The target was a DUF1642 domain-containing protein, with this sequence: MAEKKNNATKSDVAAAQAAQKIPKAEKKPLDKFGKKEVFKASDKVEYTFQFPGTRAAQAILDESKNGYGVIVDSVYYERIMKDVIVEPLGLDLDYWDEHEGYREVMNAADNFLGGLLN

The starting design was a 78-residue minibinder: MSRRESQIERIRREARKQAPKARSASASDEALREAEEQLEHAIEFPASPISIRWLIRELARRLSAEELERVIERLEAQ

Computed backbone of the complex, before any changes:
Amino acid sequence: MAEKKNNATKSDVAAAQAAQKIPKAEKKPLDKFGKKEVFKASDKVEYTFQFPGTRAAQAILDESKNGYGVIVDSVYYERIMKDVIVEPLGLDLDYWDEHEGYREVMNAADNFLGGLLN
Amino acid sequence: MSRRESQIERIRREARKQAPKARSASASDEALREAEEQLEHAIEFPASPISIRWLIRELARRLSAEELERVIERLEAQ
Repeated sequence: MAEKKNNATKSDVAAAQAAQKIPKAEKKPLDKFGKKEVFKASDKVEYTFQFPGTRAAQAILDESKNGYGVIVDSVYYERIMKDVIVEPLGLDLDYWDEHEGYREVMNAADNFLGGLLN
Repeated sequence: MSRRESQIERIRREARKQAPKARSASASDEALREAEEQLEHAIEFPASPISIRWLIRELARRLSAEELERVIERLEAQ
């Protein structure tokens, strides 16, 4: 019995694997549910955003619209503060009477939510 | 420039930004009428930049870039 290793098999297997492996576009992990981002506002306060999932994010958008289907800022921002900003907790519109960065934080949170819904 | 004209220009700028992603097929007459009503509201009760961004993003899914521009032109002419 002669066990003869076929040295050409390695090259043939590599070529076959390359031909069988369709180069797929790199699949990004779809683990965006619960993804967090820390945003540092210009006053140095840090706000943590968390993606609430596609269903919840779409509900935020749908429930913020008036009868014309146009988003009402105050309703939308309240939902952002309730369901997307997870640190600090308990934010509402009145918080911004005592803290800088209302528009920059709302815009950053909106960009975070919209970016993950793409 | 009037407030109305400023809002229309903001809407037009966003529509041009979304044009590459806009729908390629024709929209129904109902979809066109609904879009015009929504945009008129966003002009008159002036929607914020964020609200305009979401509205135009959503309209681009239902209207072609040409249809969206045509609706904006009709509202500008009023």

Every structure and binding outcome that follows came from prediction, and none was measured.

The first variant paired H41->L with S51->K, and the predicted effect on binding was strongly unfavorable. The binder's H41 had hydrogen-bonded to target N66 and rested against Y68 and V70, while its S51 had bonded to the backbone of target I71. The variant could not be placed reliably on the target. Leucine cannot make histidine's bond, and lysine may have been too long for a close contact.

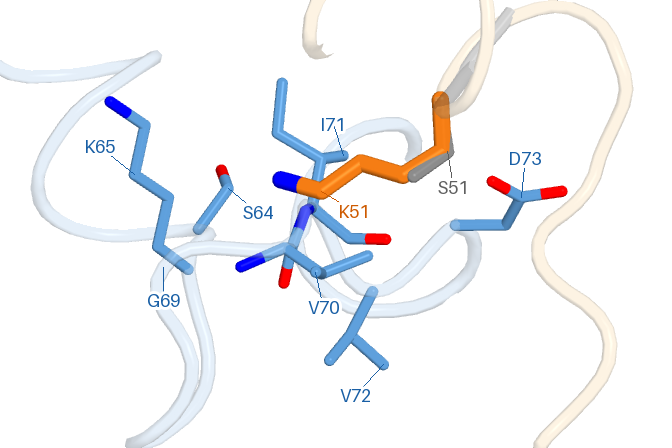
S51->K is overlaid on the earlier pose, with the old side chain gray, the new one orange, and target residues, including V70, I71 and D73, blue. Only one of the repeated predictions is pictured each time, with dashes for its possible hydrogen bonds; a bond that most other predictions lack is treated as absent in the text.

Versus the baseline, still the starting design, a variant with Q38->N, I50->M and L55->Y was predicted to bind far worse. On the target, Q38 had bonded to the Y68 backbone, I50 had lain against Y76, Y77 and D110, and L55 had grazed G69 and V70. No convincing complex emerged. Perhaps asparagine fell short or tyrosine crowded the target loop, but no single substitution could be blamed.

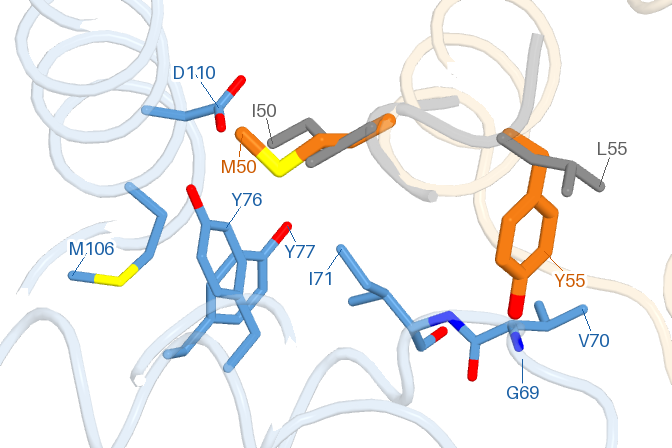
I50->M and L55->Y are overlaid on the earlier pose near target G69, V70, Y76 and Y77.

With E37->D and A47->R introduced, the binder's computed affinity fell sharply. Its E37, in helix 2, had leaned on target Y68, and its loop residue A47 had just brushed target V70. The new binding position was uncertain, so I could only infer that the shorter acid lost reach, or that arginine was too large beside the valine.

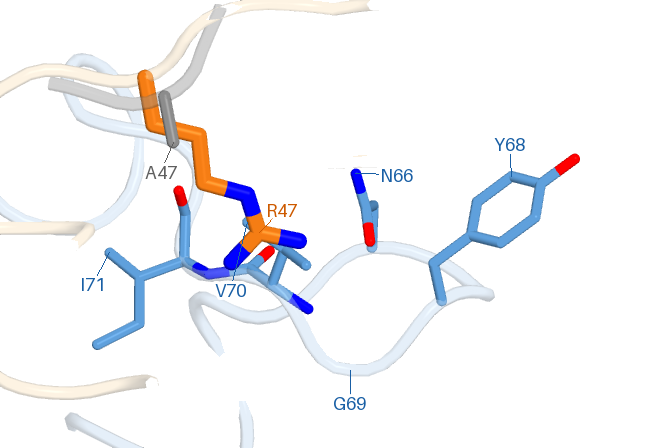
A47->R is superimposed on the earlier pose beside target Y68, G69 and V70.

The modelled grip of the variant with E37->Q, S48->K and W54->F loosened greatly. Besides the E37 contact with target Y68, this put at stake a hydrogen bond from binder S48 to target D73. And W54, in helix 3, had spread across target L61, I71, G114 and L117 while bonding to D110. No dependable arrangement was found, plausibly in part because phenylalanine covers less surface and lacks tryptophan's ring NH.

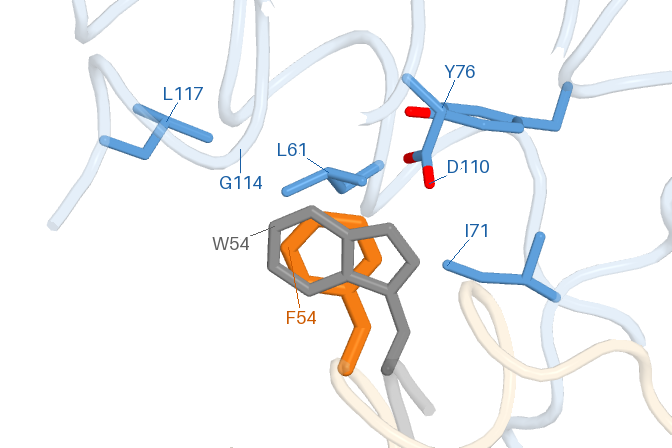
W54->F is shown among target L61, I71, D110, G114 and L117.

Now consider R53->W, L55->Y and E58->Q, all in helix 3. Relative to the baseline, predicted affinity was much lower. Binder R53 and E58 had formed salt bridges with target D110 and K65, respectively, while L55 had only skimmed the target loop. Removing those charges while adding large rings may have been too disruptive, though there was no trustworthy complex to inspect.

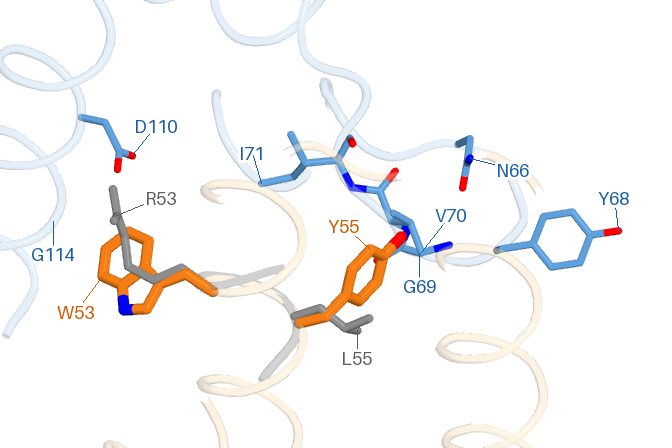
R53->W and L55->Y are laid onto the earlier pose near target G69, V70 and D110.

For I50->W with S51->V, the computed effect was heavily unfavorable. These binder neighbors had sat against target Y76, Y77, D110 and I71, and their replacements could not be located with confidence. Tryptophan may have overfilled the space by the tyrosines, or branched valine may have crowded I71.

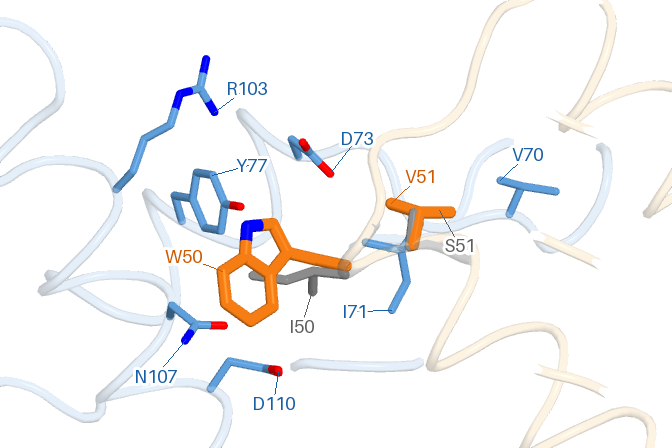
I50->W and S51->V are overlaid on the earlier pose beside target I71, D73, Y77 and D110.

Against the baseline, I50->Y with R53->Y was expected to bind much more weakly. The binder gave up an aliphatic side chain against target Y76 and Y77, along with its positive partner for target D110, and its docking became uncertain. As in the preceding two variants, a ring at position 50 or 53 looked like a poor fit, although neither was tested alone.

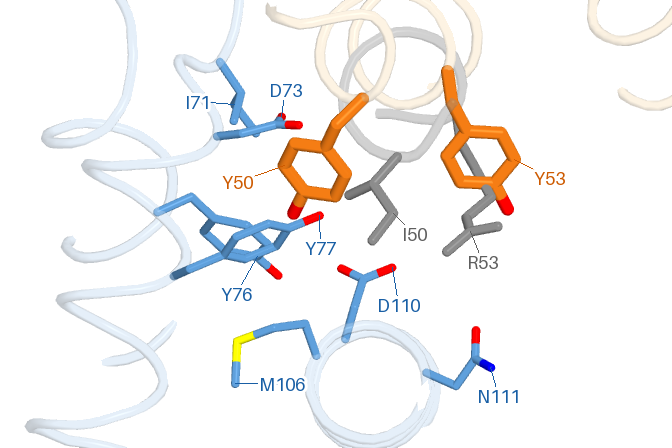
I50->Y and R53->Y are superimposed on the earlier pose near target Y76, Y77 and D110.

Once A22->T and Q38->M were introduced, predicted affinity dropped steeply. A22, in a binder loop, had made no lasting contact, whereas Q38 had bonded to the backbone of target Y68. Methionine cannot donate such a hydrogen bond, which might explain why no clear binding mode appeared. An effect of threonine on the binder's own shape also remained possible.

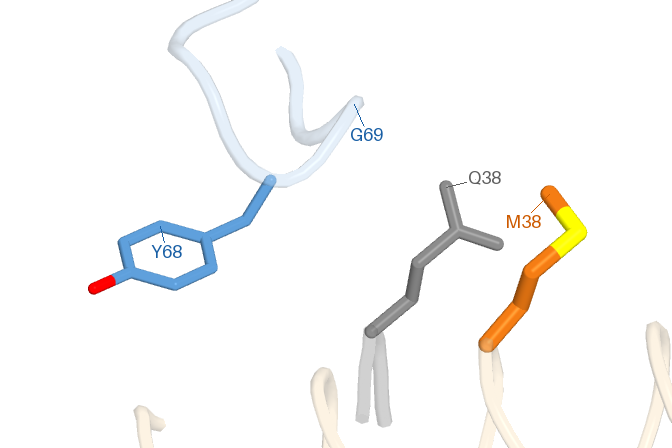
Q38->M is shown beside target Y68 and G69.

The computed grip of the S48->N and E58->K variant slackened considerably. Binder S48 had bonded to target D73, and E58 had paired with target K65. The model offered no reliable new contacts, but lysine facing lysine would be expected to repel, and asparagine may not have matched serine's bonding geometry.

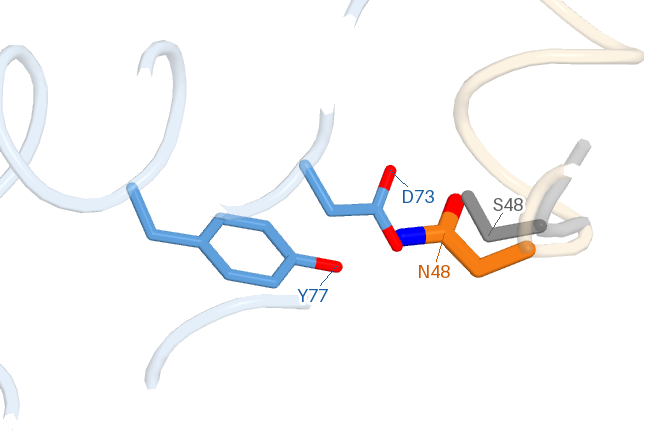
S48->N is laid onto the earlier pose near target D73 and Y77.

Take K21->D together with S51->A. Relative to the baseline, predicted affinity was raised, and this variant became the new baseline. Binder position 21, in a loop, made no steady target contact before or after. A51 lost serine's hydrogen bond to the backbone of target I71 but still nestled against that residue, so the bond was evidently dispensable here. A small nonpolar group may have suited the isoleucine better, though an indirect contribution from D21 could not be excluded.

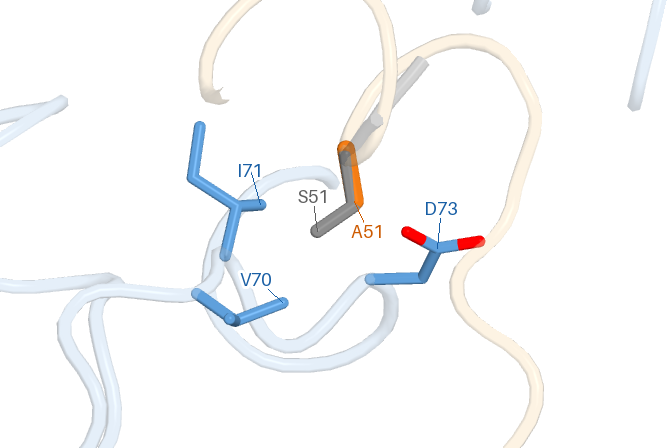
S51->A is shown with target V70, I71 and D73.

On that new baseline, E37->D with Q38->R had an unfavorable predicted effect. Binder E37 had by now only grazed target Y68, and D37 held no contact. R38 traded the bond to the target's Y68 backbone for one to the G69 backbone, bringing its positive charge near target K65. Elsewhere, binder W54 gained packing and a hydrogen bond with target Y76, and binder R57 gained a salt bridge with target D110. Repulsion and the lost Y68 contacts may have outweighed those gains, and the variant was dropped.

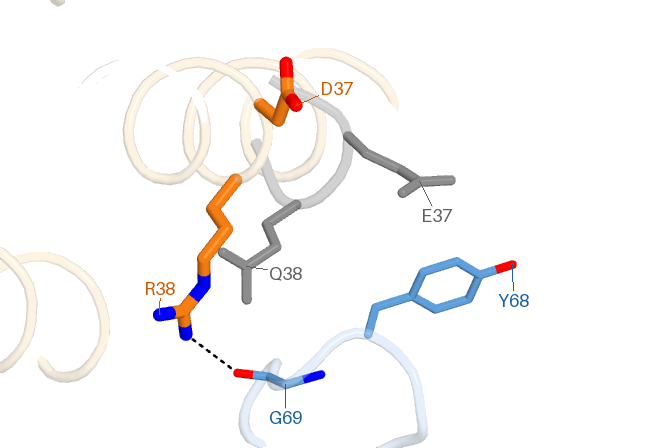
Q38->R and E37->D are shown beside target Y68 and G69.

Compared with the baseline, R57->W with E58->Q was predicted to bind better, and both were carried forward. Binder R57 had lacked a steady partner, but W57 settled against target L61. Binder Q58 replaced the salt bridge to target K65 with a hydrogen bond, while W54 picked up a bond to target Y76 and contact with L117. Covering more nonpolar surface may have helped, with glutamine preserving a polar link to the lysine, but the contributions could not be separated.

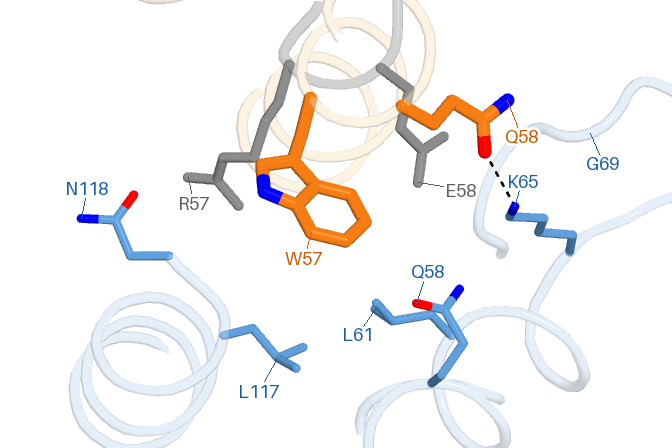
E58->Q and R57->W are shown near target L61, K65, L117 and N118.

With Q38->R and L55->F added, modelled affinity fell a long way. Binder Q38 had still been bonded to the backbone of target Y68, with L55 lightly touching target G69 and V70. The variant found no credible seat on the target. Arginine may again have approached target K65, and phenylalanine, like tyrosine earlier, may have been too bulky beside the loop.

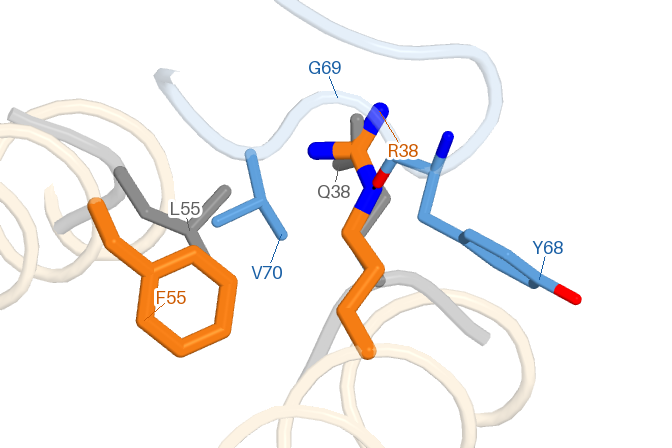
Q38->R and L55->F are shown with target Y68, G69 and V70.

The predicted hold of the Q38->P and W54->I variant weakened drastically. Binder W54 had covered target L61, I71, Y76, G114 and L117 and bonded to Y76 and D110, a role that isoleucine has neither the size nor the donor to fill. Proline could not keep glutamine's bond to target Y68 and may also have distorted helix 2. Either could explain why the complex was left poorly defined.

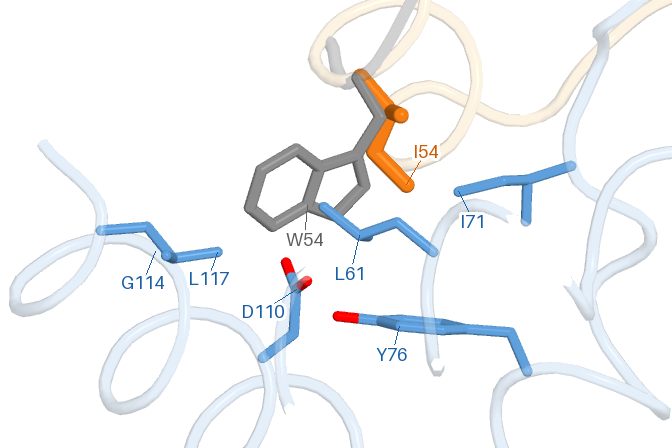
W54->I is overlaid on the earlier pose among target L61, I71, Y76 and D110.

Consider next I50->Y with A51->E. Computed affinity was far below that of the baseline. Binder I50 had fitted against target Y76, Y77 and D110, and A51 against target I71. With no secure placement to examine, my reading was that tyrosine again brought too much bulk, or that glutamate forced a charge into a snug, largely nonpolar spot.

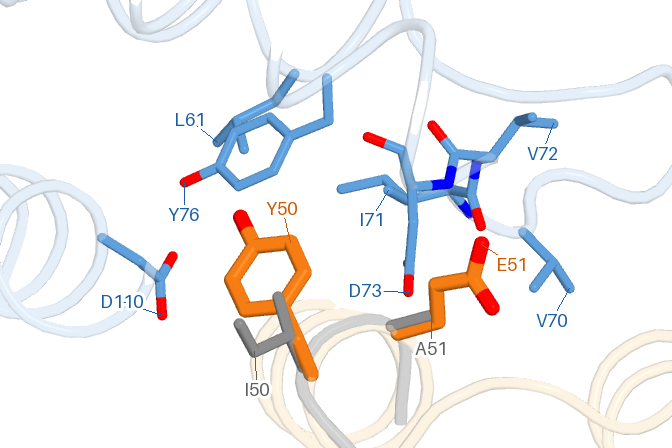
I50->Y and A51->E are superimposed on the earlier pose near target I71, D73 and Y76.

For I50->M, R53->K and W57->R together, the predicted effect was favorable, and this variant became the baseline. Binder M50 kept target Y76 and Y77, left D110, and reached I71 and D73, perhaps because a flexible chain could follow that surface. K53 preserved the salt bridge to target D110. The restored R57 gave up tryptophan's contact with target L61 and bonded to N118, while binder W54 lost its bond to target Y76. No substitution could take sole credit. Notice that I50->M had earlier belonged to a much poorer variant, so a group's result need not apply to each member.

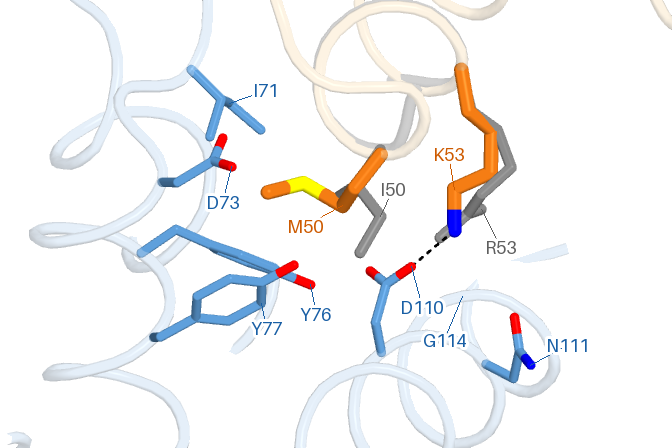
I50->M and R53->K are shown with target I71, D73, Y76, Y77 and D110.

Versus that baseline, D29->P with E67->D was predicted to bind about equally well, and neither was kept. These binder positions, in helices 2 and 4, had no persistent target contact before or after, which probably explained the indifference.

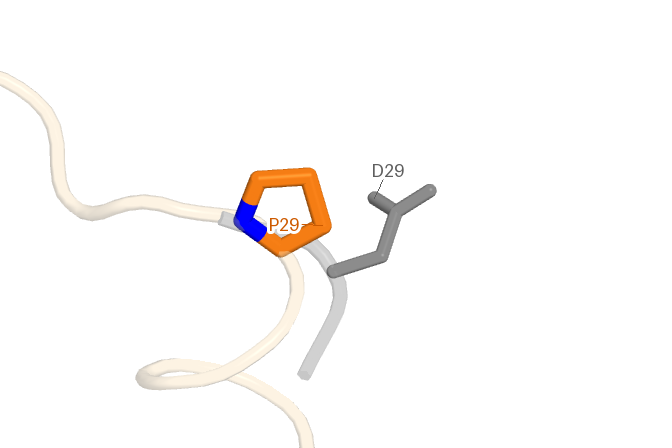
D29->P is shown on the binder, with no target residue near enough to be drawn.

The best design overall therefore carried K21->D, I50->M, S51->A, R53->K and E58->Q, with position 57 back at its original arginine. It had a confidently modelled interface and was predicted to bind far better than the start.

Its sequence was: MSRRESQIERIRREARKQAPDARSASASDEALREAEEQLEHAIEFPASPMAIKWLIRQLARRLSAEELERVIERLEAQ

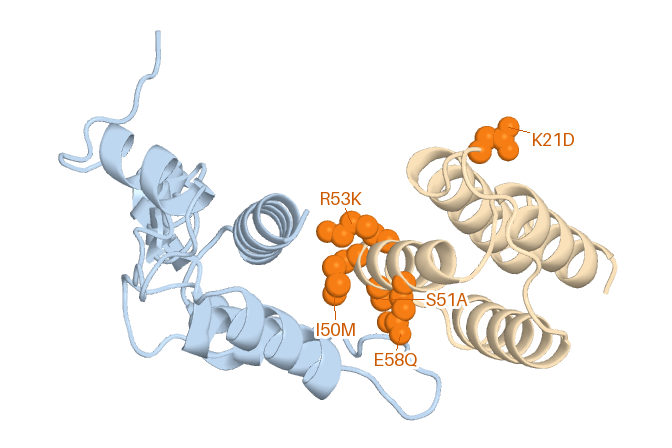
The whole final complex is shown with the target pale blue, the binder pale orange, and side chains that differ from the start as orange spheres.

So what did this target want from a binder? The predictions favored an interface carried mainly by helix 3, with tryptophan at 54 covering target L61, I71 and G114 and bonding to D110. Beside it, they favored a flexible nonpolar chain at 50 against target Y76 and Y77, and a very small residue at 51 against I71.

Around that center they favored polar partners: a positive charge at 53 for target D110, serine at 48 for target D73, and a hydrogen-bond acceptor such as glutamine at 58 for target K65. Position 57 was more accommodating, with tryptophan reaching target L61 or arginine reaching N118. From helix 2, Q38 and H41 held the target's loop at Y68, the glutamine bonding to its backbone.

The predictions disfavored variants with aromatic rings at binder positions 50, 53 or 55, larger side chains at 51, lysine facing target K65, or any tested replacement of Q38 or W54. Because every substitution came in company, those were patterns across variants, and the cost of each alone remained an inference.